# Changing a nanobody against a bacterial YdhG-like protein

The target is a bacterial YdhG-like domain-containing protein: MADSPSDKIDARIDELGDWRGDTLALIRTLIKKAVPDVTEEWKWRGVPTWYHDGMICTGETYKDKVKVTFAKGASLDDPAGLFNSSLGGNTRRAIDIADGDNLDQDAFMALIRAAVALNAQ

The starting nanobody, numbered sequentially along its chain, is: QLQLQESGPGLVKPSETLSLTCTVSGGSVSNGNRYWGWIRQPPGKGLEWIGDIFGLDITKYNPSLENRVTISVDTSKNQFSLKLSSVTAADTAVYYCARMKYRSRGGLGFYVRGQGTLVTVSS

Backbone model:
């Protein structure tokens, strides 16, 4: 049987086996908490992606960071200042999370909800 | 090398609060993307996850215990702690603190675990 996108995300988290897996799991948990009916996808041969009325964000893992890229981040207010990457882009904004970084979880869920609201427009 | 050591009373009376502290050395409790957690093993039983804290204030608790559990961090002492209220004899166990590893498919995962401390709930 073919694995679902959610199964593939489960596998990625466990295969990482380090703080990046822990961080990706937290990000996924927060997205599902903010958007209980979110759709999970596995795009571009291995990128966890979250959809609700359009793309919300992706969650990529690198050797030294986890990157959450908001598809329409340039059009979102970011009052807590979470975006720290792709700041010059026309549409996307990203949150790069390094080893030892704190993520403001309430602010992150607020961004997720704002992205969903933007998609619904 | 990250090391964890439990401390606290080994004997607690029924209905009182069990209180344990985990001292972290060789690393910082304030590293934000870490799960610091508590687990226990009752006599003759398997390990039971109690709860963990991510960063400084984001907690998750075992649903069977969540009404009685508080986990907190003291960054000035590089410690995190467990409080379990209203204890009964069923809470007698070896208690461990740990840096937890997330497992999407169930089961307990640890990067580092303390040696454990026996807490007996008895009159």
């Amino acid at each position: 049987m073919a694995d679902s996108p959610s199964d593939k995300i489960d596998a990625r988290i466990d295969e990482l086996g380090d703080w990046r897996g822990d961080t990706l799991a937290l990000i996924r948990t927060l997205i599902k908490k903010a958007v209980p009916d979110v759709t999970e996808e596995w795009k571009w041969r291995g990128v966890p992606t979250w959809y609700h009325d359009g793309m919300i964000c992706t969650g990529e893992t690198y050797k030294d960071k986890v990157k959450v890229t908001f598809a329409k981040g340039a059009s979102l207010d970011d009052p807590a200042g979470l975006f720290n990457s792709s700041l010059g882009g026309n549409t996307r904004r990203a949150i790069d999370i390094a080893d030892g970084d704190n993520l403001d979880q309430d602010a992150f869920m607020a961004l997720i909800r704002a992205a969903v609201a933007l998609n619904a427009q | 090398q990250l090391q964890l050591q439990e401390s606290g009373p080994g004997l607690v009376k029924p209905s009182e609060t069990l209180s344990l502290t985990c001292t972290v050395s060789g690393g910082s409790v304030s590293n934000g993307n870490r799960y610091w957690g508590w687990i226990r093993q009752p006599p003759g039983k398997g390990l039971e996850w109690i709860g963990d804290i991510f960063g400084l204030d984001i907690t998750k608790y075992n649903p069977s215990l969540e009404n009685r559990v508080t986990i907190s961090v003291d960054t000035s002492k590089n410690q995190f702690s467990l409080k379990l209220s209203s204890v009964t004899a069923a809470d007698t166990a070896v208690y461990y603190c740990a840096r937890m590893k997330y497992r999407s498919r169930g089961g307990l995962g640890f990067y580092v675990r303390g040696q454990g401390t026996l807490v007996t709930v008895s009159s």

All structures and binding effects here are computed predictions rather than laboratory measurements.

1. In the starting binder, our first reference, Asn33 hydrogen-bonds to the target's backbone at Ala98 and Gly100, Arg34 forms a salt bridge with target Asp99, and Tyr35 rests against target Asp22. Is Asn33Tyr + Arg34Lys + Tyr35Phe likely to harm binding? Yes, it is predicted to be very harmful, and the variant is dropped. No reliable bound structure emerges, and with three neighbors in the CDR1 loop changed together, none can be singled out.

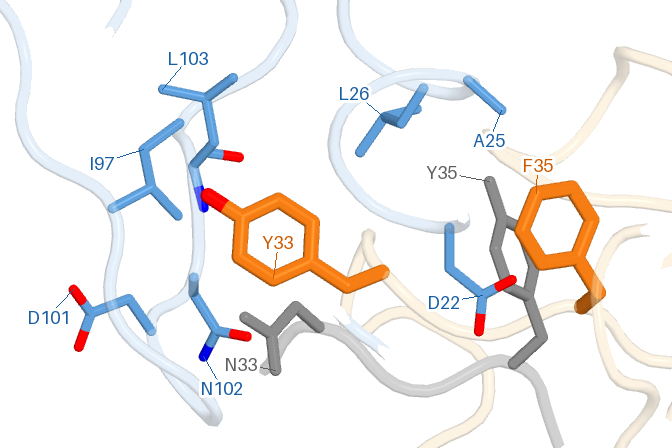
Asn33Tyr and Tyr35Phe near target Asp22, Leu26 and Asp101, with old side chains gray, new ones orange and target residues blue. The close-ups each come from a single predicted structure, whose polar contacts are dashed; some don't hold up in repeat predictions, and the text doesn't count them.

2. Does Asn33Ser, which shortens the side chain touching target Ala98 and Gly100, make the modelled binder stickier? No, it is predicted to be about equally sticky, so the reference stays. Serine hydrogen-bonds to the backbone of target Asp101 instead. Elsewhere, binder Phe54 gains contact with target Thr29 while binder Ile58 leaves target Gln105, among other shifts that seem to cancel out.

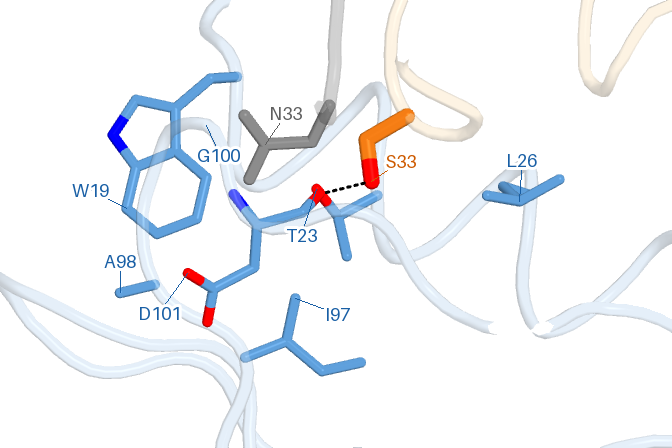
Asn33Ser beside target Ala98, Gly100 and Asp101.

3. Binder Arg34 pairs with target Asp99, binder Gly55 has no consistent partner, and binder Ser104 hydrogen-bonds to target Asp10 and Asp14. How does predicted affinity respond to Arg34His + Gly55Arg + Ser104Lys? It falls sharply, and the reference stands. The variant cannot be placed on the target with any certainty. Losing the salt bridge or serine's short-range hydrogen bonds could be responsible, as could the bulk added at position 55.

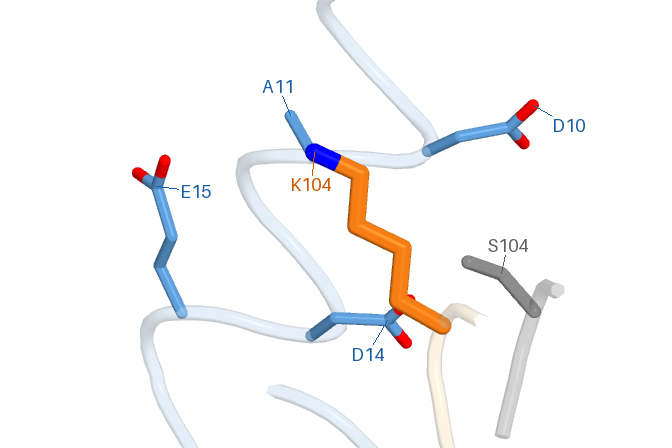
Ser104Lys, overlaid on the reference pose, near target Asp10 and Asp14.

4. Would Arg34Asn alone, replacing the salt-bridge partner of target Asp99, be expected to alter binding? Yes, predicted binding is much weaker, so arginine stays. There is no dependable complex to inspect, but asparagine is short and uncharged, which suggests that the starting design relies on arginine's reach or charge.

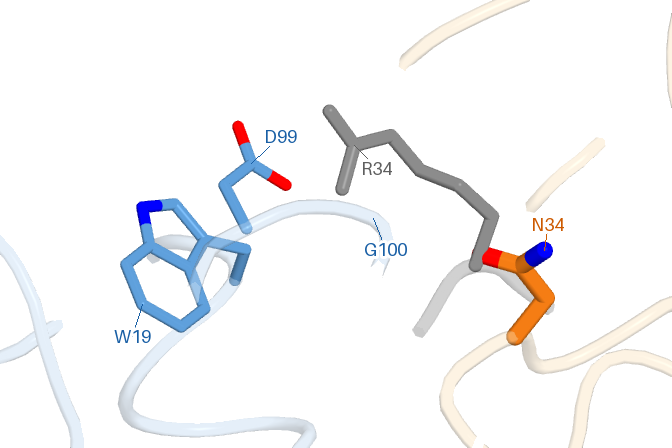
Arg34Asn with target Trp19, Asp99 and Gly100.

5. In the binder's CDR3 loop, Tyr111 lies against target Asp18 and hydrogen-bonds to its backbone and to target Asp22. Does Tyr111Arg help or harm predicted binding? It harms it badly and is not kept. The binding geometry becomes uncertain. A positive charge looks attractive beside two aspartates, but it apparently cannot replace the fit of tyrosine's ring and hydroxyl.

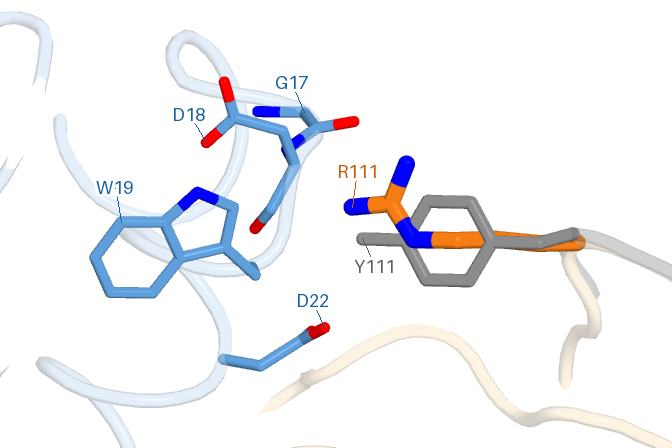
Tyr111Arg, overlaid on the reference pose, near target Asp18 and Asp22.

6. The binder's Asn31, Arg34 and Phe54 meet the target's Gly100, Asp99 and Leu26, respectively. Is Asn31Asp + Arg34Phe + Phe54Val likely to be harmful? Yes, the predicted loss is large, and the reference is unchanged. No convincing docked arrangement appears. Making CDR1 more negative beside an acidic loop may hurt, and so may shrinking a hydrophobic contact, but these effects cannot be separated.

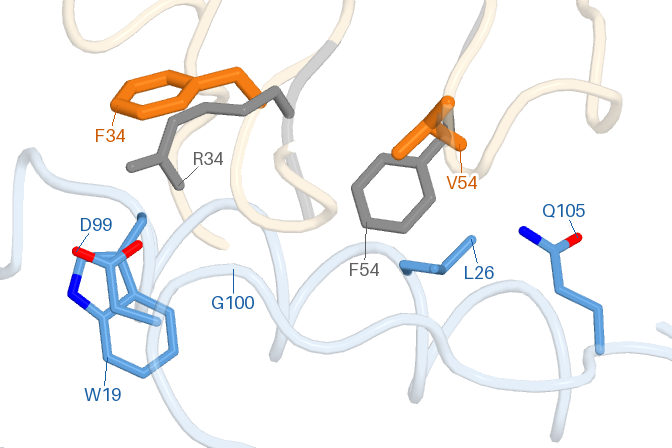
Phe54Val and Arg34Phe, overlaid on the reference pose, near target Leu26 and Asp99.

7. Binder Asn31 sits against target Gly100. Does Asn31Ile make the modelled binder stickier? Yes, it is predicted to be stickier, and this variant becomes the reference. Isoleucine keeps the contact, and over in CDR3, binder Lys101 gains a hydrogen bond to the backbone of target Gly17. A nonpolar side chain may cover the exposed glycine better, at a lower cost in shedding water.

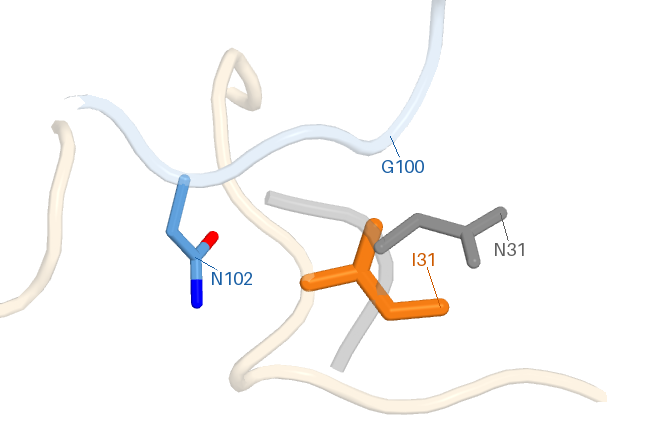
Asn31Ile next to target Gly100 and Asn102.

8. Binder Ser30 grazes target Asn102, binder Arg34 pairs with target Asp99, and binder Lys101 touches and hydrogen-bonds to target Gly17. Would Ser30Asn + Arg34Tyr + Lys101Gly be predicted to bind differently from the reference? Yes, more weakly in the model, so it is set aside. Asn30 makes a backbone hydrogen bond to target Asn102, and Tyr34 hydrogen-bonds to target Asp99 while leaning on target Gly100. However, the Gly17 bond disappears, and binder Arg103 and Arg105 lose packing against target Asp14 and Asp10. The CDR3 losses may outweigh any CDR1 gains.

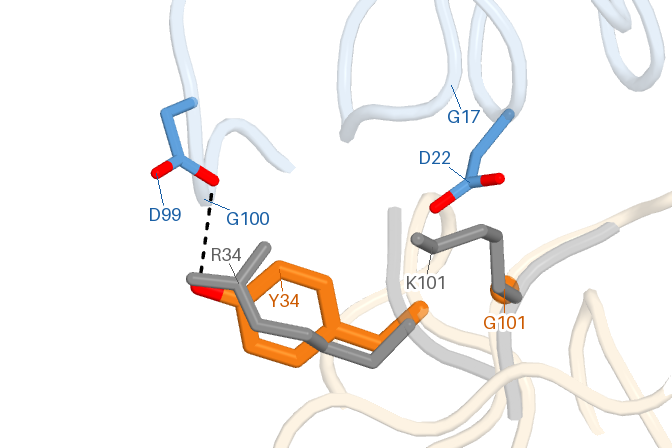
Arg34Tyr and Lys101Gly with target Gly17, Asp22, Asp99 and Gly100.

9. In the current reference, binder Asn33 hydrogen-bonds to target Thr23. Does Asn33Tyr help or harm predicted binding? It harms it greatly and is discarded. Tyrosine touches the target's Leu26, Ile97, Asp101, Asn102 and Leu103, and hydrogen-bonds to the backbone of the last. These added contacts do not explain the loss, though fitting in so large a ring may strain the surrounding interface.

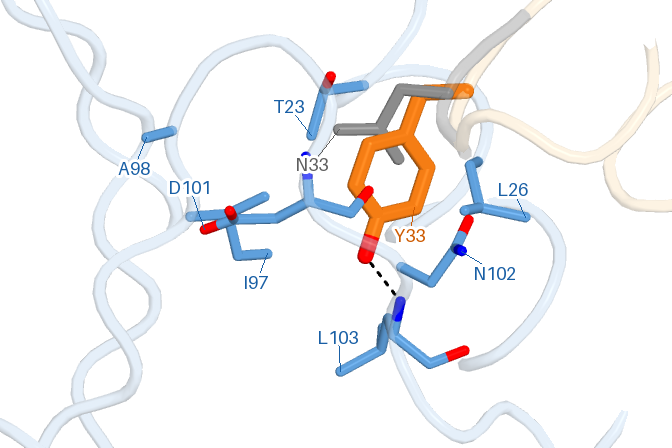
Asn33Tyr among target Thr23, Leu26, Ile97 and Leu103.

10. Is Lys101Gly alone, removing the side chain that bonds to target Gly17, likely to harm binding? Yes, predicted binding suffers severely, and lysine stays. The model no longer settles on a trustworthy complex. Glycine probably both removes an anchor and loosens CDR3, which makes this change a plausible cause of the loss in variant 8.

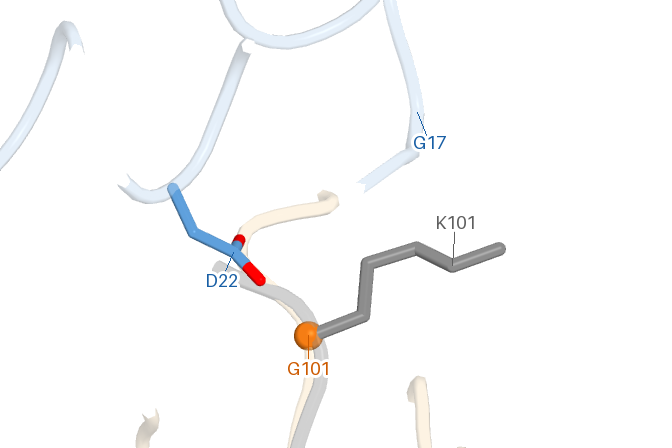
Lys101Gly near target Gly17 and Asp22.

11. With Ile31 in place, binder Arg34 still pairs with target Asp99. Does Arg34Asn make this version stickier in the model? No, it is predicted to be less sticky, and the reference holds. Asparagine finds no lasting partner, binder Ile31 loses its packing against target Gly100, and binder Arg103 and Arg105 lose packing too. As in variant 4, asparagine seems too short for this position.

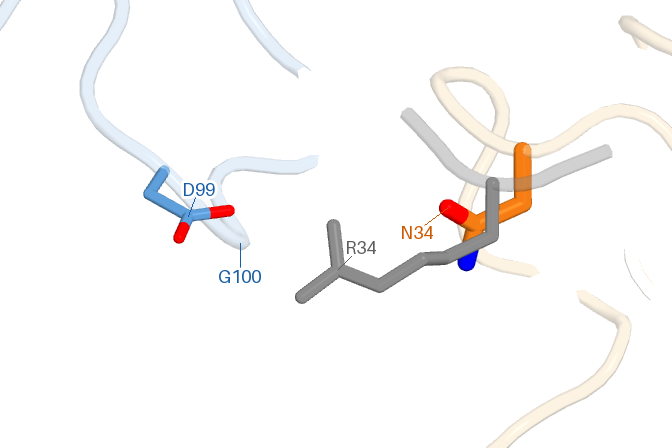
Arg34Asn beside target Asp99 and Gly100.

12. The binder's Arg34 and Lys101 hold target Asp99 and Gly17, while its Arg105 lies along target Asp10 and makes a backbone hydrogen bond to target Asp14. What happens to predicted affinity with Arg34Leu + Lys101Asn + Arg105Phe? It drops steeply, and the changes are left behind. The variant's placement is unresolved, but removing three positive charges plausibly suits this aspartate-rich surface poorly.

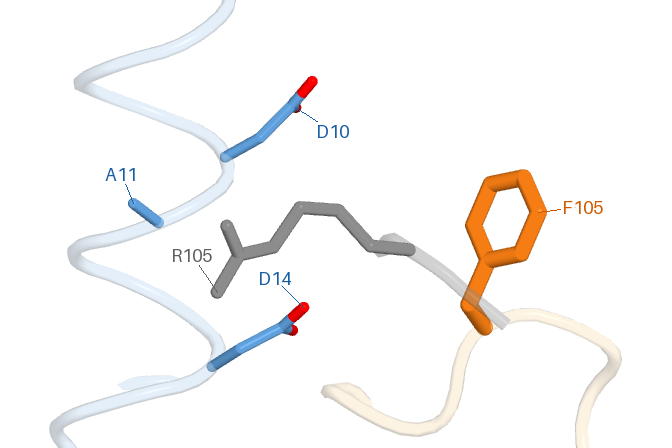
Arg105Phe, overlaid on the reference pose, near target Asp10, Ala11 and Asp14.

13. Binder Gly32 bonds through its backbone to target Asn102, binder Asn33 bonds to target Thr23, and binder Ile58 touches target Gln105. Would Gly32Lys + Asn33Val + Ile58Tyr be expected to change binding? Yes, predicted binding is far weaker, so the reference remains. No clear binding mode is available to show why. Replacing glycine could distort CDR1, although either of the other changes could matter as much.

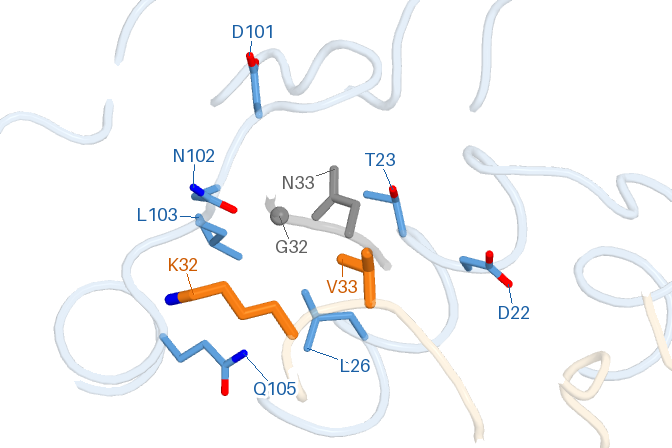
Asn33Val and Gly32Lys near target Thr23, Asn102 and Gln105.

14. Binder Ser30 only brushes target Asn102, while binder Asn33 and Arg34 engage target Thr23 and Asp99. Does Ser30Asn + Asn33Ser + Arg34Tyr help or harm predicted binding? It helps greatly, and all three changes join Ile31 in the reference. Asn30 makes a backbone hydrogen bond to target Asn102, Ser33 sits lightly near target Thr23 and Leu26, and Tyr34 lies against target Gly100. Binder Phe54 and Ile58 also reach target Thr29. The salt bridge is evidently dispensable in this combination. Unlike variant 8, this one keeps Lys101 and has serine at position 33, and both differences may contribute.

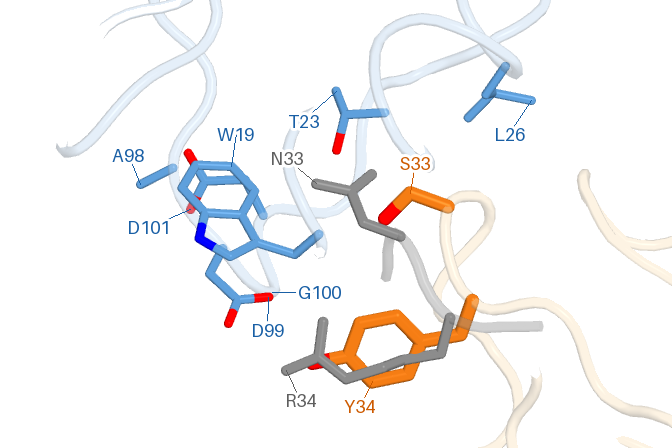
Asn33Ser and Arg34Tyr with target Thr23, Leu26, Asp99 and Gly100.

15. Binder Tyr35 presses against target Asp22 and hydrogen-bonds to the target backbone at Asp22 and Leu26. Is Tyr35Ile likely to be harmful? No, it is predicted to be beneficial, and the variant becomes the reference. Isoleucine keeps the packing without those hydrogen bonds. Binder Ser33 settles against target Leu26 and binder Phe54 against target Ala25, while the contacts with target Thr29 and binder Gly32's bond to target Asn102 are lost. The smaller side chain may let the binder sit more comfortably on this helix.

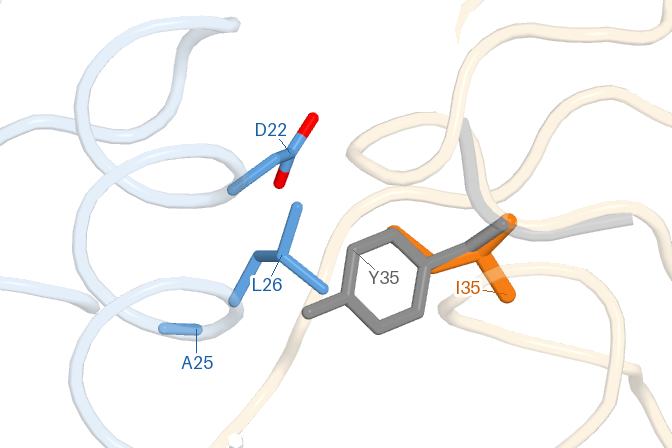
Tyr35Ile beside target Asp22, Ala25 and Leu26.

16. Binder Ser33 now nestles against target Thr23 and Leu26. Does Ser33Asn, restoring the original residue, make the modelled binder stickier? No, it is predicted to be less sticky, so serine stays. Asparagine hydrogen-bonds to target Thr23, but binder Tyr34 loses the hydrogen bond it makes to target Asp99 in the reference, and binder Tyr111 loses packing against target Asp22. Since the two residues performed alike in variant 2, serine's advantage probably depends on its changed neighbors.

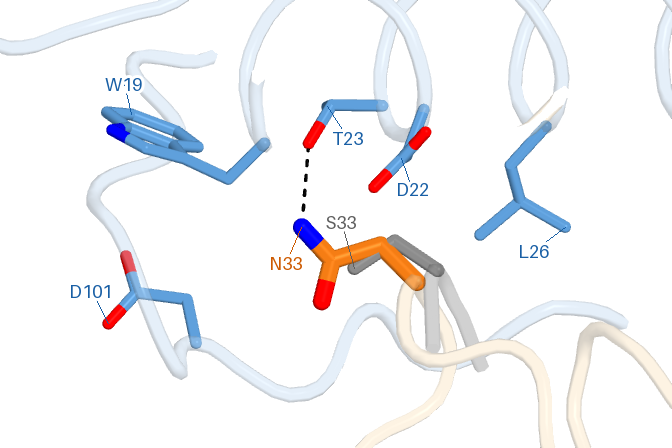
Ser33Asn among target Asp22, Thr23, Leu26 and Asp101.

17. Binder Tyr111 lies against target Asp18 and Asp22, hydrogen-bonding to the latter and to the target backbone at Asp18 and Trp19. How does predicted affinity change with Tyr111Lys? It falls a long way, and tyrosine is retained. Lysine forms a salt bridge with target Asp22 but makes none of the ring's other contacts, and CDR1 loses hydrogen bonds to target Asn102 and Asp99. As with arginine, charge seems a poor substitute for shape.

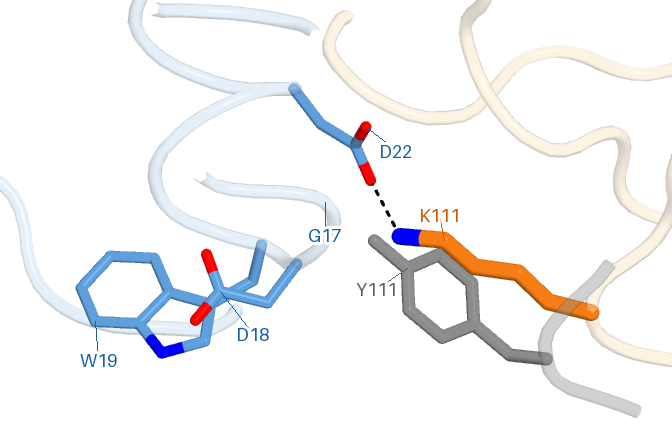
Tyr111Lys near target Asp18, Trp19 and Asp22.

The best design is variant 15, carrying Ser30Asn + Asn31Ile + Asn33Ser + Arg34Tyr + Tyr35Ile. It is predicted to bind far better than the starting nanobody, with a confidently modelled interface.

Its sequence is: QLQLQESGPGLVKPSETLSLTCTVSGGSVNIGSYIWGWIRQPPGKGLEWIGDIFGLDITKYNPSLENRVTISVDTSKNQFSLKLSSVTAADTAVYYCARMKYRSRGGLGFYVRGQGTLVTVSS

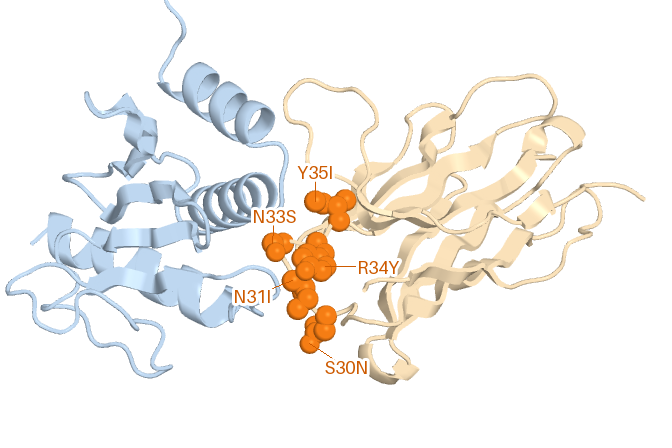
The final complex, with the target pale blue, the binder pale orange and side chains that differ from the start as orange spheres.

The predictions favor a binder whose CDR3 holds the target's acidic stretch from Asp7 to Asp22. The clearest needs are tyrosine at binder position 111, combining packing with hydrogen bonds, and lysine at 101, reaching the backbone of target Gly17. Binder Arg99, Tyr102, Ser104 and Arg105 also contact this stretch, and binder Phe54 covers target Ala25 and Leu26, although none of these is tested alone.

In the binder's CDR1, the predictions favor isoleucine at 31 against target Gly100, isoleucine at 35 against target Asp22 and, in that setting, a small serine at 33. Position 34 appears to need enough reach to meet target Asp99 or Gly100, supplied by arginine at first and later by tyrosine, whose benefit is seen only alongside Asn30 and Ser33. The changes to avoid are a bulky ring at 33, a short asparagine at 34, glycine at 101, and trading Tyr111 for a positive charge simply because the target is acidic.